Interviewer: The target is a Roadblock/LAMTOR2 domain-containing protein from Parabasalia, possibly just one domain of it: MEENFQESLRSLERQAFVRYSTVVDKNGYSISSSGEATKATAAYVREVHNCAREIFPTEDSIKIVIEGTKNAVTIGEQNDFLVGIQVIKELY

The starting design is a 70-residue minibinder: MILSIRIVIYAKKKPKLSKKALDKVLEKLVKAVKALFKDLEIKKKVEVEYSVEDDEGIYILTMYLKYEKK

Predicted structure:
Amino acid sequence: MEENFQESLRSLERQAFVRYSTVVDKNGYSISSSGEATKATAAYVREVHNCAREIFPTEDSIKIVIEGTKNAVTIGEQNDFLVGIQVIKELY
Amino acid sequence: MILSIRIVIYAKKKPKLSKKALDKVLEKLVKAVKALFKDLEIKKKVEVEYSVEDDEGIYILTMYLKYEKK
């Protein structure tokens, strides 16, 4: 459900700091980025999505949230591109 | 101390992989996620747990990578 993904995004927004954003093509190259994203960041964003695509090969839009203790990464699709965003979580 | 990374994948269609194929794909997924979180320097083997849930027509694959921090 889109609402579950949107609720995850709202939770991350309360954490106040975006480390990077990146728009990634199907070959793993960044076509737009801001913040601390590197070429390696874009490649790994695409690889995570490729793995998810192998699990859900016919899905129209795959949404991924990766949450650690201090930061989180969200990956979504826009047209034929991926959008990856990493946020830093507040410790308290 | 045991730490975890939670990976959630949202999809509208049921996954169609065998368990063997799924385990293989999840192994690749773990490597990519560790690279995205490289500043955590997860060097030891991680314990992986996953589940797939159906919540009102949305399939949610939730995967936990459990590791020990030095």

Where do they meet?

Designer: The binder's first strand pairs with the target strand running from Lys63 to Glu67. Its first helix lies against the target helix from Tyr44 to Ile55, and the loop between these binder elements meets target Phe56 through Glu59. All structures and binding effects here are computed, not measured.

Interviewer: Binder Leu22, in the helix, rests on target Ile55. Does leucine 22 to methionine disrupt association?

Designer: No, predicted association is essentially unaffected. Methionine keeps that contact, so either greasy side chain seems to serve. The starting design remains the current lead.

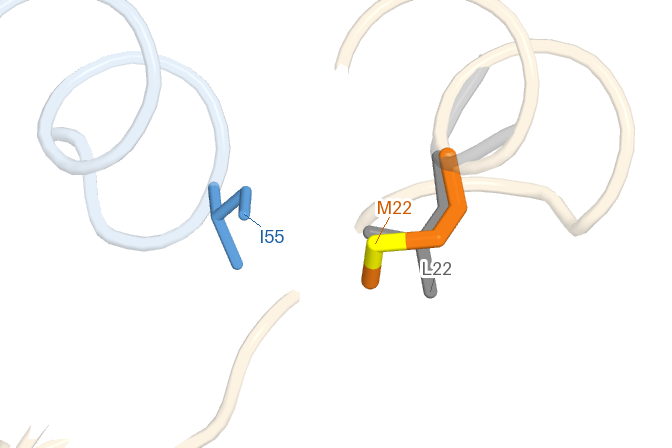
Leucine 22 to methionine beside target Ile55, with old side chains gray, new ones orange and target residues blue. These views use one predicted model apiece and draw its polar contacts as dashes; some don't hold up in repeat predictions, and the text doesn't count them.

Interviewer: Binder Ile7, in the first strand, touches target Ile66, and Leu36, in the helix, touches target Tyr44. Evaluate isoleucine 7 to proline with leucine 36 to methionine: better, worse or equivalent?

Designer: A worse binder, as predicted. Both contacts survive, and methionine also reaches target Val48, Ile66 and Val73. Proline lacks a backbone NH and may strain the strand, though either mutation could be responsible.

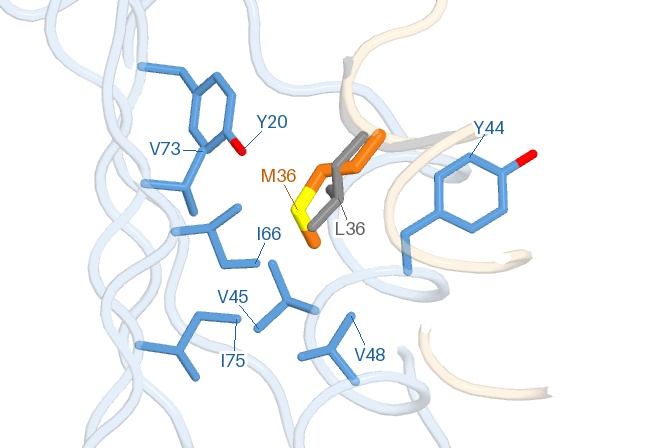
Leucine 36 to methionine among target Tyr44, Val48, Ile66 and Val73.

Interviewer: What's the outcome of arginine 6 to glutamine, tyrosine 10 to leucine, aspartate 39 to glutamate and leucine 61 to aspartate? Arg6 and Asp39 form salt bridges with target Glu67 and Arg19. Tyr10 contacts target Asn4, Phe5, Ser8 and Lys63, and Leu61, in the third strand, meets target Ile55.

Designer: A predicted reduction. Both salt bridges disappear, Leu10 keeps only target Lys63, and Asp61 finds no steady partner. Placing a charge beside a hydrophobic patch plausibly adds to the cost.

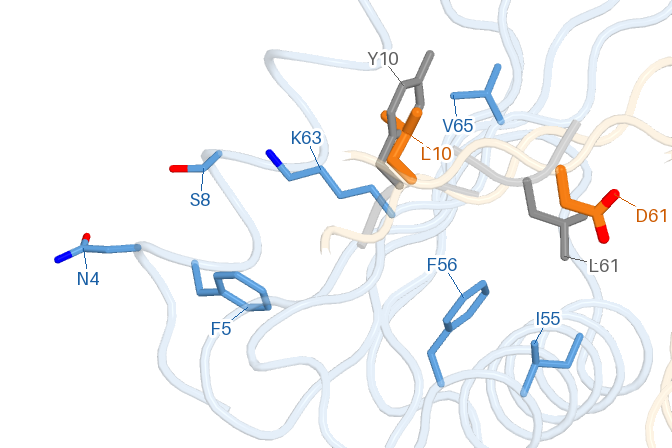
Tyrosine 10 to leucine and leucine 61 to aspartate, with target Asn4, Phe5, Ser8, Ile55 and Lys63.

Interviewer: Binder Leu29, mid-helix, sits against target Val48 and Cys51. Does leucine 29 to isoleucine disrupt association when combined with arginine 6 to glutamate, leucine 36 to glutamate and leucine 61 to serine?

Designer: Yes, modelled association is disrupted. Glu36 hydrogen-bonds to target Tyr20 and Gln86, but Ile29 loses target Val48, Glu6 loses the salt bridge, and Ser61 trades target Ile55 for Phe56. The new polar bonds may not repay the thinner hydrophobic packing.

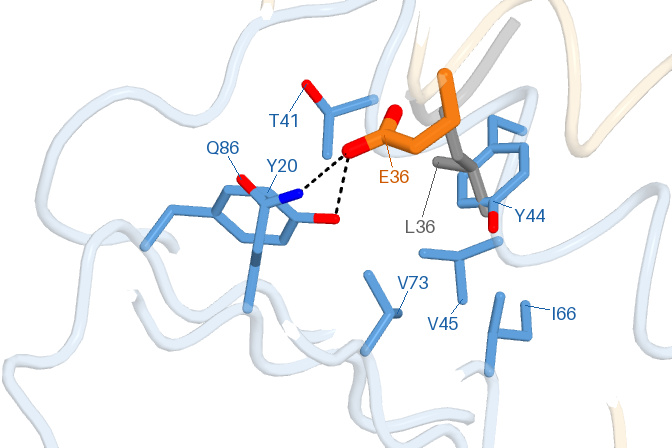
Leucine 36 to glutamate with target Tyr20, Tyr44 and Gln86.

Interviewer: Binder Lys28, in the helix, pairs with target Glu54, while Phe37, just beyond it, nestles against target Ile66, Asn71 and Val73. How do you rate lysine 28 to tryptophan with phenylalanine 37 to histidine?

Designer: Worse, by prediction. Tryptophan touches target Cys51 but gives up the salt bridge. Histidine keeps its neighbours and hydrogen-bonds to target Asn71, though its polar ring may suit that largely greasy spot less well.

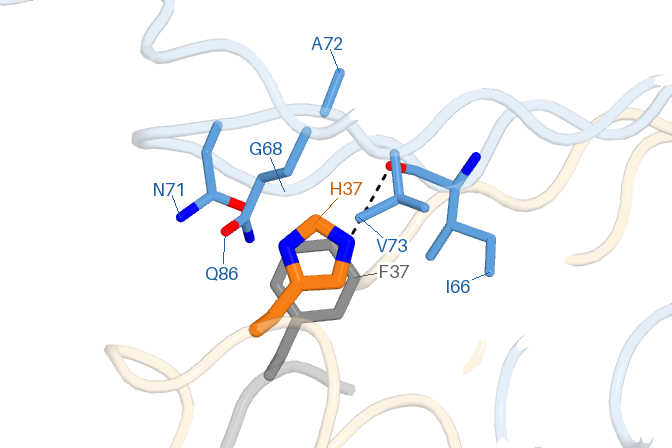
Phenylalanine 37 to histidine with target Ile66, Asn71 and Val73.

Interviewer: What comes of leucine 29 to lysine, at the contact with target Val48 and Cys51, plus glutamate 56 to aspartate, in a binder loop with no steady target contact?

Designer: A large predicted reduction. The binder has no reliable placement, so I can't describe new contacts. Forcing a charge against a hydrophobic surface is the likeliest cause.

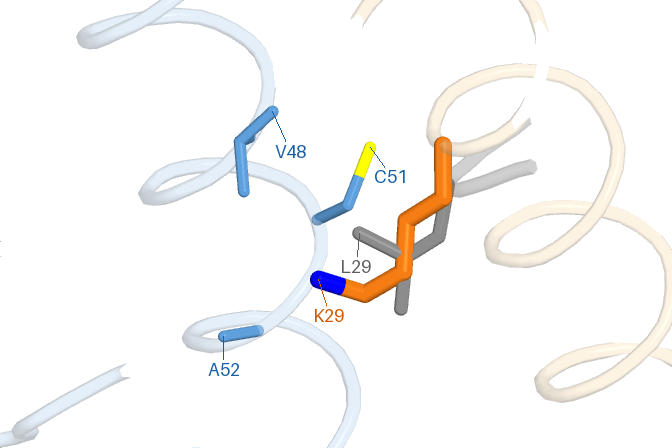
Leucine 29 to lysine with target Val48, Cys51 and Ala52.

Interviewer: Do serine 4 to proline, valine 8 to alanine, leucine 26 to glycine and leucine 29 to histidine disrupt association? Ser4 grazes target Glu67 through Thr69, Val8 makes backbone bonds with target Val65, and Leu26 brushes target Ile55.

Designer: Yes, it is predicted to weaken. Pro4 and Ala8 keep their contacts, while Gly26 has none and may loosen the helix. His29 hydrogen-bonds to the backbone of target Val48 and Ala52, but probably replaces leucine's nonpolar packing poorly.

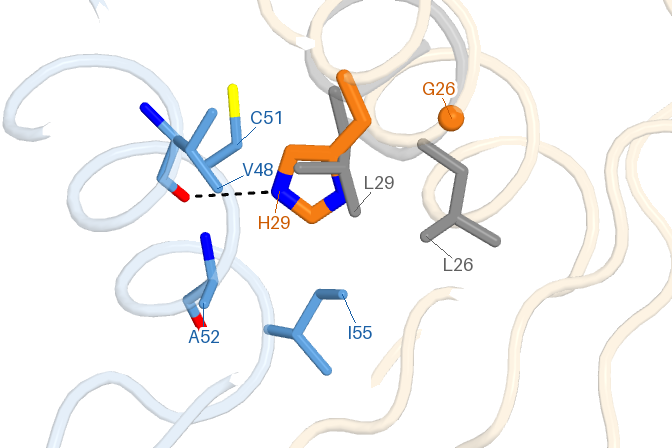
Leucine 29 to histidine and leucine 26 to glycine, with target Val48, Cys51, Ala52 and Ile55.

Interviewer: Binder Ile9 fits against target Ala52, Phe56 and Ile64, Ile7 against target Ile66, and Leu17 and Leu22 against target Ile55. Evaluate isoleucine 7 to tryptophan, isoleucine 9 to asparagine, leucine 17 to isoleucine and leucine 22 to isoleucine.

Designer: A worse binder in the prediction, and it shifts position. Trp7 takes over Ile9's pocket, Asn9 moves to target Glu59, and Ile17 moves to target Phe56. Binder residues 6, 8 and 10 lose their backbone pairing, suggesting that the strand slips to bury the large ring.

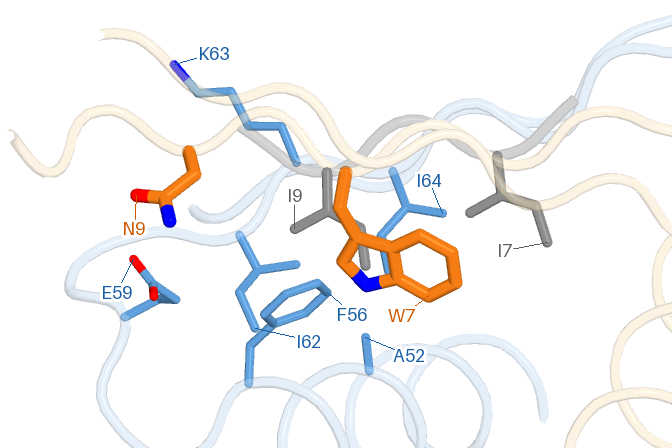
Isoleucine 7 to tryptophan and isoleucine 9 to asparagine near target Ala52, Phe56, Glu59 and Ile64, with the old binder laid onto the new pose.

Interviewer: What's the outcome of lysine 14 to aspartate with lysine 28 to phenylalanine? Lys14 only skims target Phe56, and Lys28 has its bridge to target Glu54.

Designer: A reduction in predicted binding. Asp14 remains peripheral, and Phe28 swaps the bridge for contact with target Cys51. Binder Leu17 and Leu22 also lose target Ile55, so the ring may unsettle neighbouring packing.

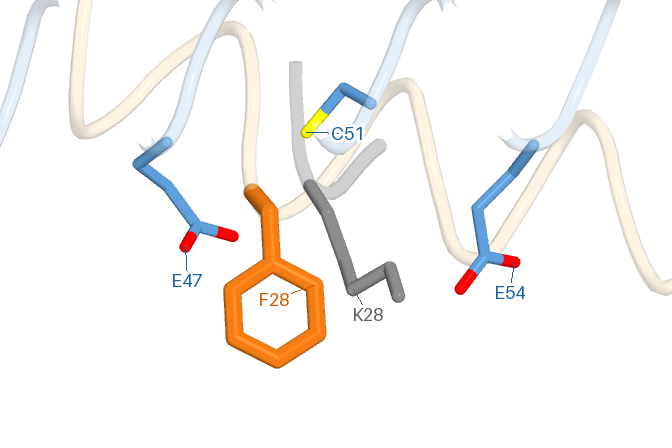
Lysine 28 to phenylalanine with target Glu47, Cys51 and Glu54.

Interviewer: Does isoleucine 7 to threonine, at the contact with target Ile66, disrupt association?

Designer: No, predicted association is promoted, and this becomes the current lead. Threonine still touches target Ile66 and, like isoleucine, has a branched shape that suits strands. Binder Leu61 gains target Phe56, but that also happens in poorer designs, so the contacts don't really explain the gain.

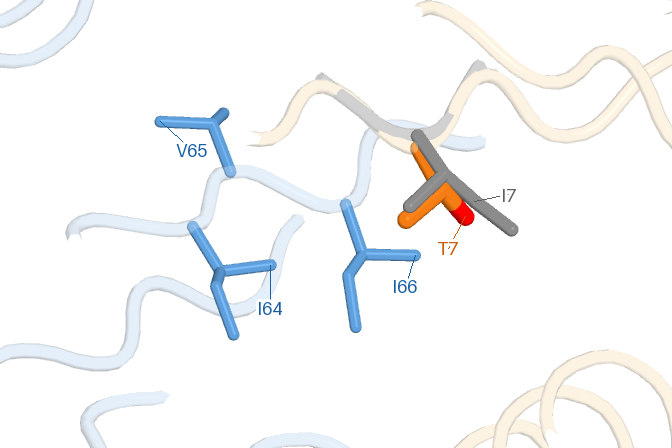
Isoleucine 7 to threonine with target Ile64, Val65 and Ile66.

Interviewer: Evaluate isoleucine 9 to methionine with lysine 28 to tyrosine. Those positions contact the target's Ala52, Phe56 and Ile64 pocket and its Glu54, respectively.

Designer: A far worse binder, as modelled. Met9 keeps the pocket and adds target Ile55, while Tyr28 touches target Cys51 without a salt bridge. Binder Tyr10 loses target Asn4 and Ser8. The missing charge and a more flexible pocket residue may both contribute.

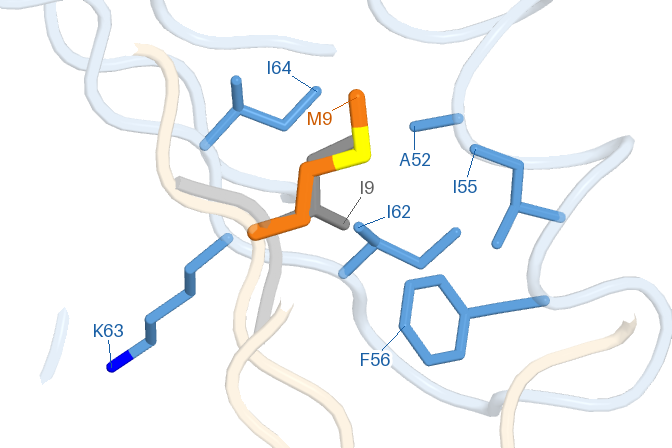
Isoleucine 9 to methionine with target Ala52, Ile55, Phe56 and Ile64.

Interviewer: And the outcome of leucine 17 to isoleucine, in the loop touching target Ile55, with lysine 28 to arginine, opposite target Glu54?

Designer: A predicted improvement, and both carry forward. Ile17 keeps its contact, and binder Lys16 gains a backbone bond to target Ile55. Arg28 bridges both target Glu47 and Glu54 while lying against Cys51. Its broad charged tip probably suits this acidic pair, though the mutations aren't separated.

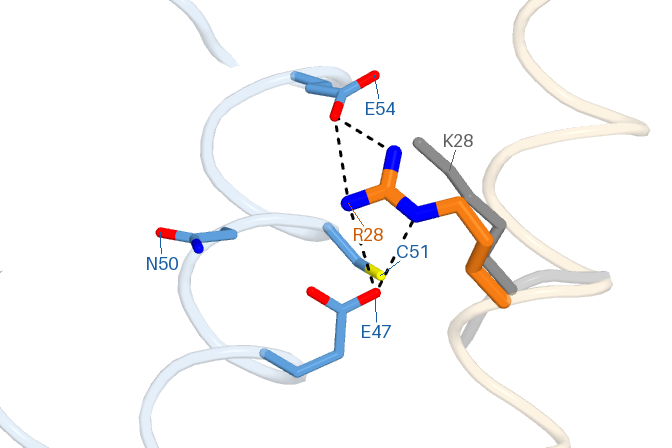
Lysine 28 to arginine with target Glu47, Cys51 and Glu54.

Interviewer: Binder Lys12 hydrogen-bonds through its backbone to target Glu59, and binder Tyr59, in the third strand, leans on target Phe56. Do lysine 12 to arginine and tyrosine 59 to tryptophan disrupt association?

Designer: No, association is expected to strengthen, and both join the current lead. The partners are unchanged, leaving the reason unclear, although the larger ring might cover target Phe56 more fully.

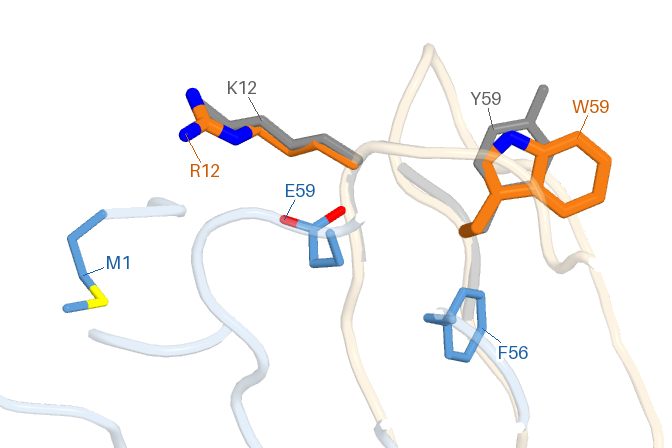
Lysine 12 to arginine and tyrosine 59 to tryptophan, with target Met1, Phe56 and Glu59.

Interviewer: Evaluate isoleucine 5 to leucine, valine 8 to threonine, alanine 21 to arginine and alanine 35 to glycine. Ile5 brushes target Ile66 through Gly68, Val8 pairs with target Val65, Ala21 has no steady partner, and Ala35 touches target Tyr44.

Designer: A better predicted binder, so all four stay. Thr8 keeps the backbone pairing, while Leu5 and Gly35 make only glancing contacts. Arg21 just reaches target Glu54 and may add charge attraction, but nothing clearly accounts for the gain.

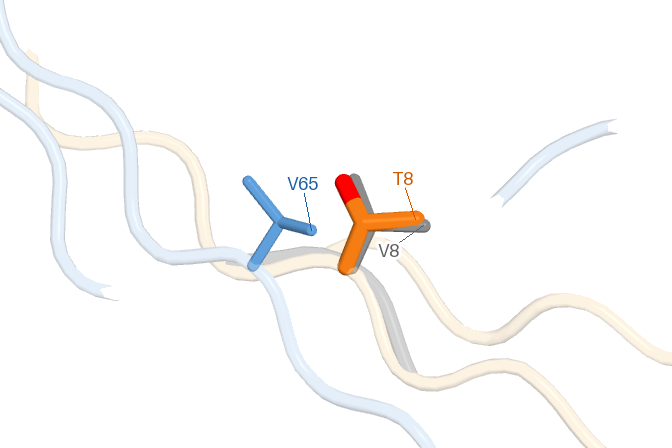
Valine 8 to threonine beside target Val65.

Interviewer: What results from leucine 22 to methionine with alanine 32 to leucine? These helix residues touch target Ile55 and Glu47, respectively.

Designer: A predicted reduction. Met22 keeps its contact, and Leu32 adds target Tyr44 and Val48. Since methionine alone was neutral earlier, I suspect the bulkier Leu32 crowds the two helices.

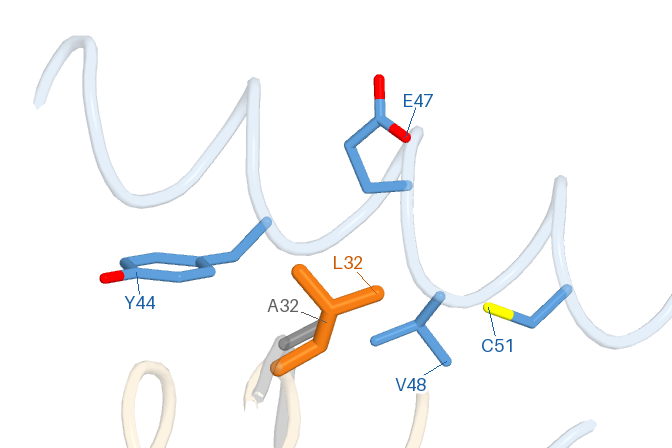
Alanine 32 to leucine with target Tyr44, Glu47 and Val48.

Interviewer: Binder Arg6 has both backbone bonding and a salt bridge to target Glu67. Does arginine 6 to asparagine disrupt association?

Designer: No, predicted association is about the same, and the current lead stands. The backbone pairing persists while the bridge goes, as does binder Trp59's contact with target Phe56. That salt bridge appears dispensable.

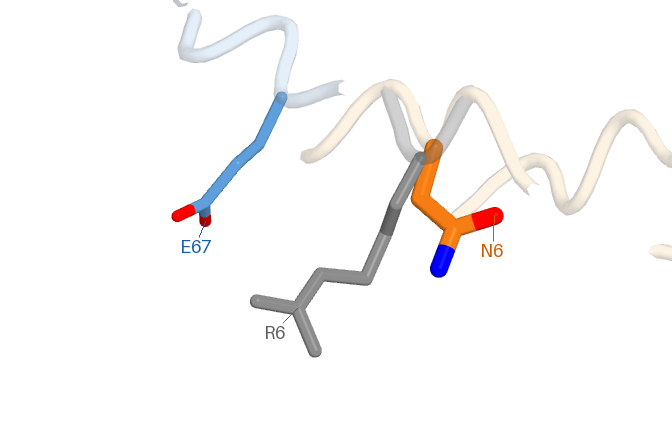
Arginine 6 to asparagine beside target Glu67.

Interviewer: Which design is best overall?

Designer: The one with Leu5, Thr7, Thr8, Arg12, Ile17, Arg21, Arg28, Gly35 and Trp59. It is predicted to bind far better than the start, with a confidently modelled interface: MILSLRTTIYARKKPKISKKRLDKVLERLVKAVKGLFKDLEIKKKVEVEYSVEDDEGIWILTMYLKYEKK

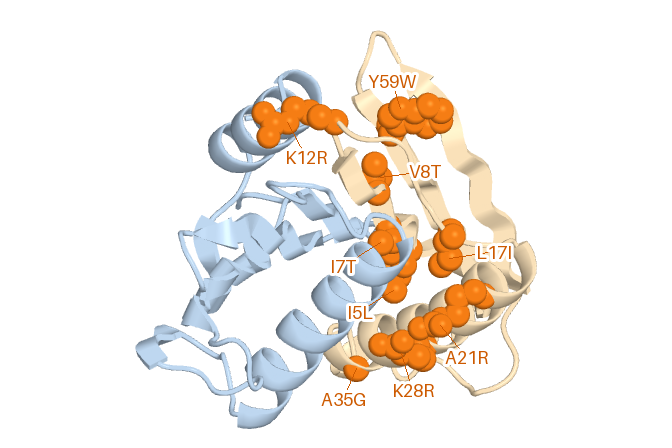
The final complex, with the target pale blue, the binder pale orange and side chains that differ from the start as orange spheres.

Interviewer: What does this target want from a binder?

Designer: The predictions favor a strand whose positions 6, 8 and 10 pair with target Glu67, Val65 and Lys63, with threonine at 7 and isoleucine at 9 filling the pocket beside target Phe56. They favor hydrophobic side chains at binder positions 17, 22, 25, 29, 36, 37 and 61, covering the target's helix and adjoining strands, and an aromatic at 59. Position 28 does best with a positive charge, especially arginine between target Glu47 and Glu54, and position 32 seems best kept small.

They disfavor aromatics at 28, replacing Leu29, proline or tryptophan at 7, and polar substitutions in the hydrophobic contacts at 9, 36, 37 and 61. Those warnings come from combined mutations, so each position's share is uncertain.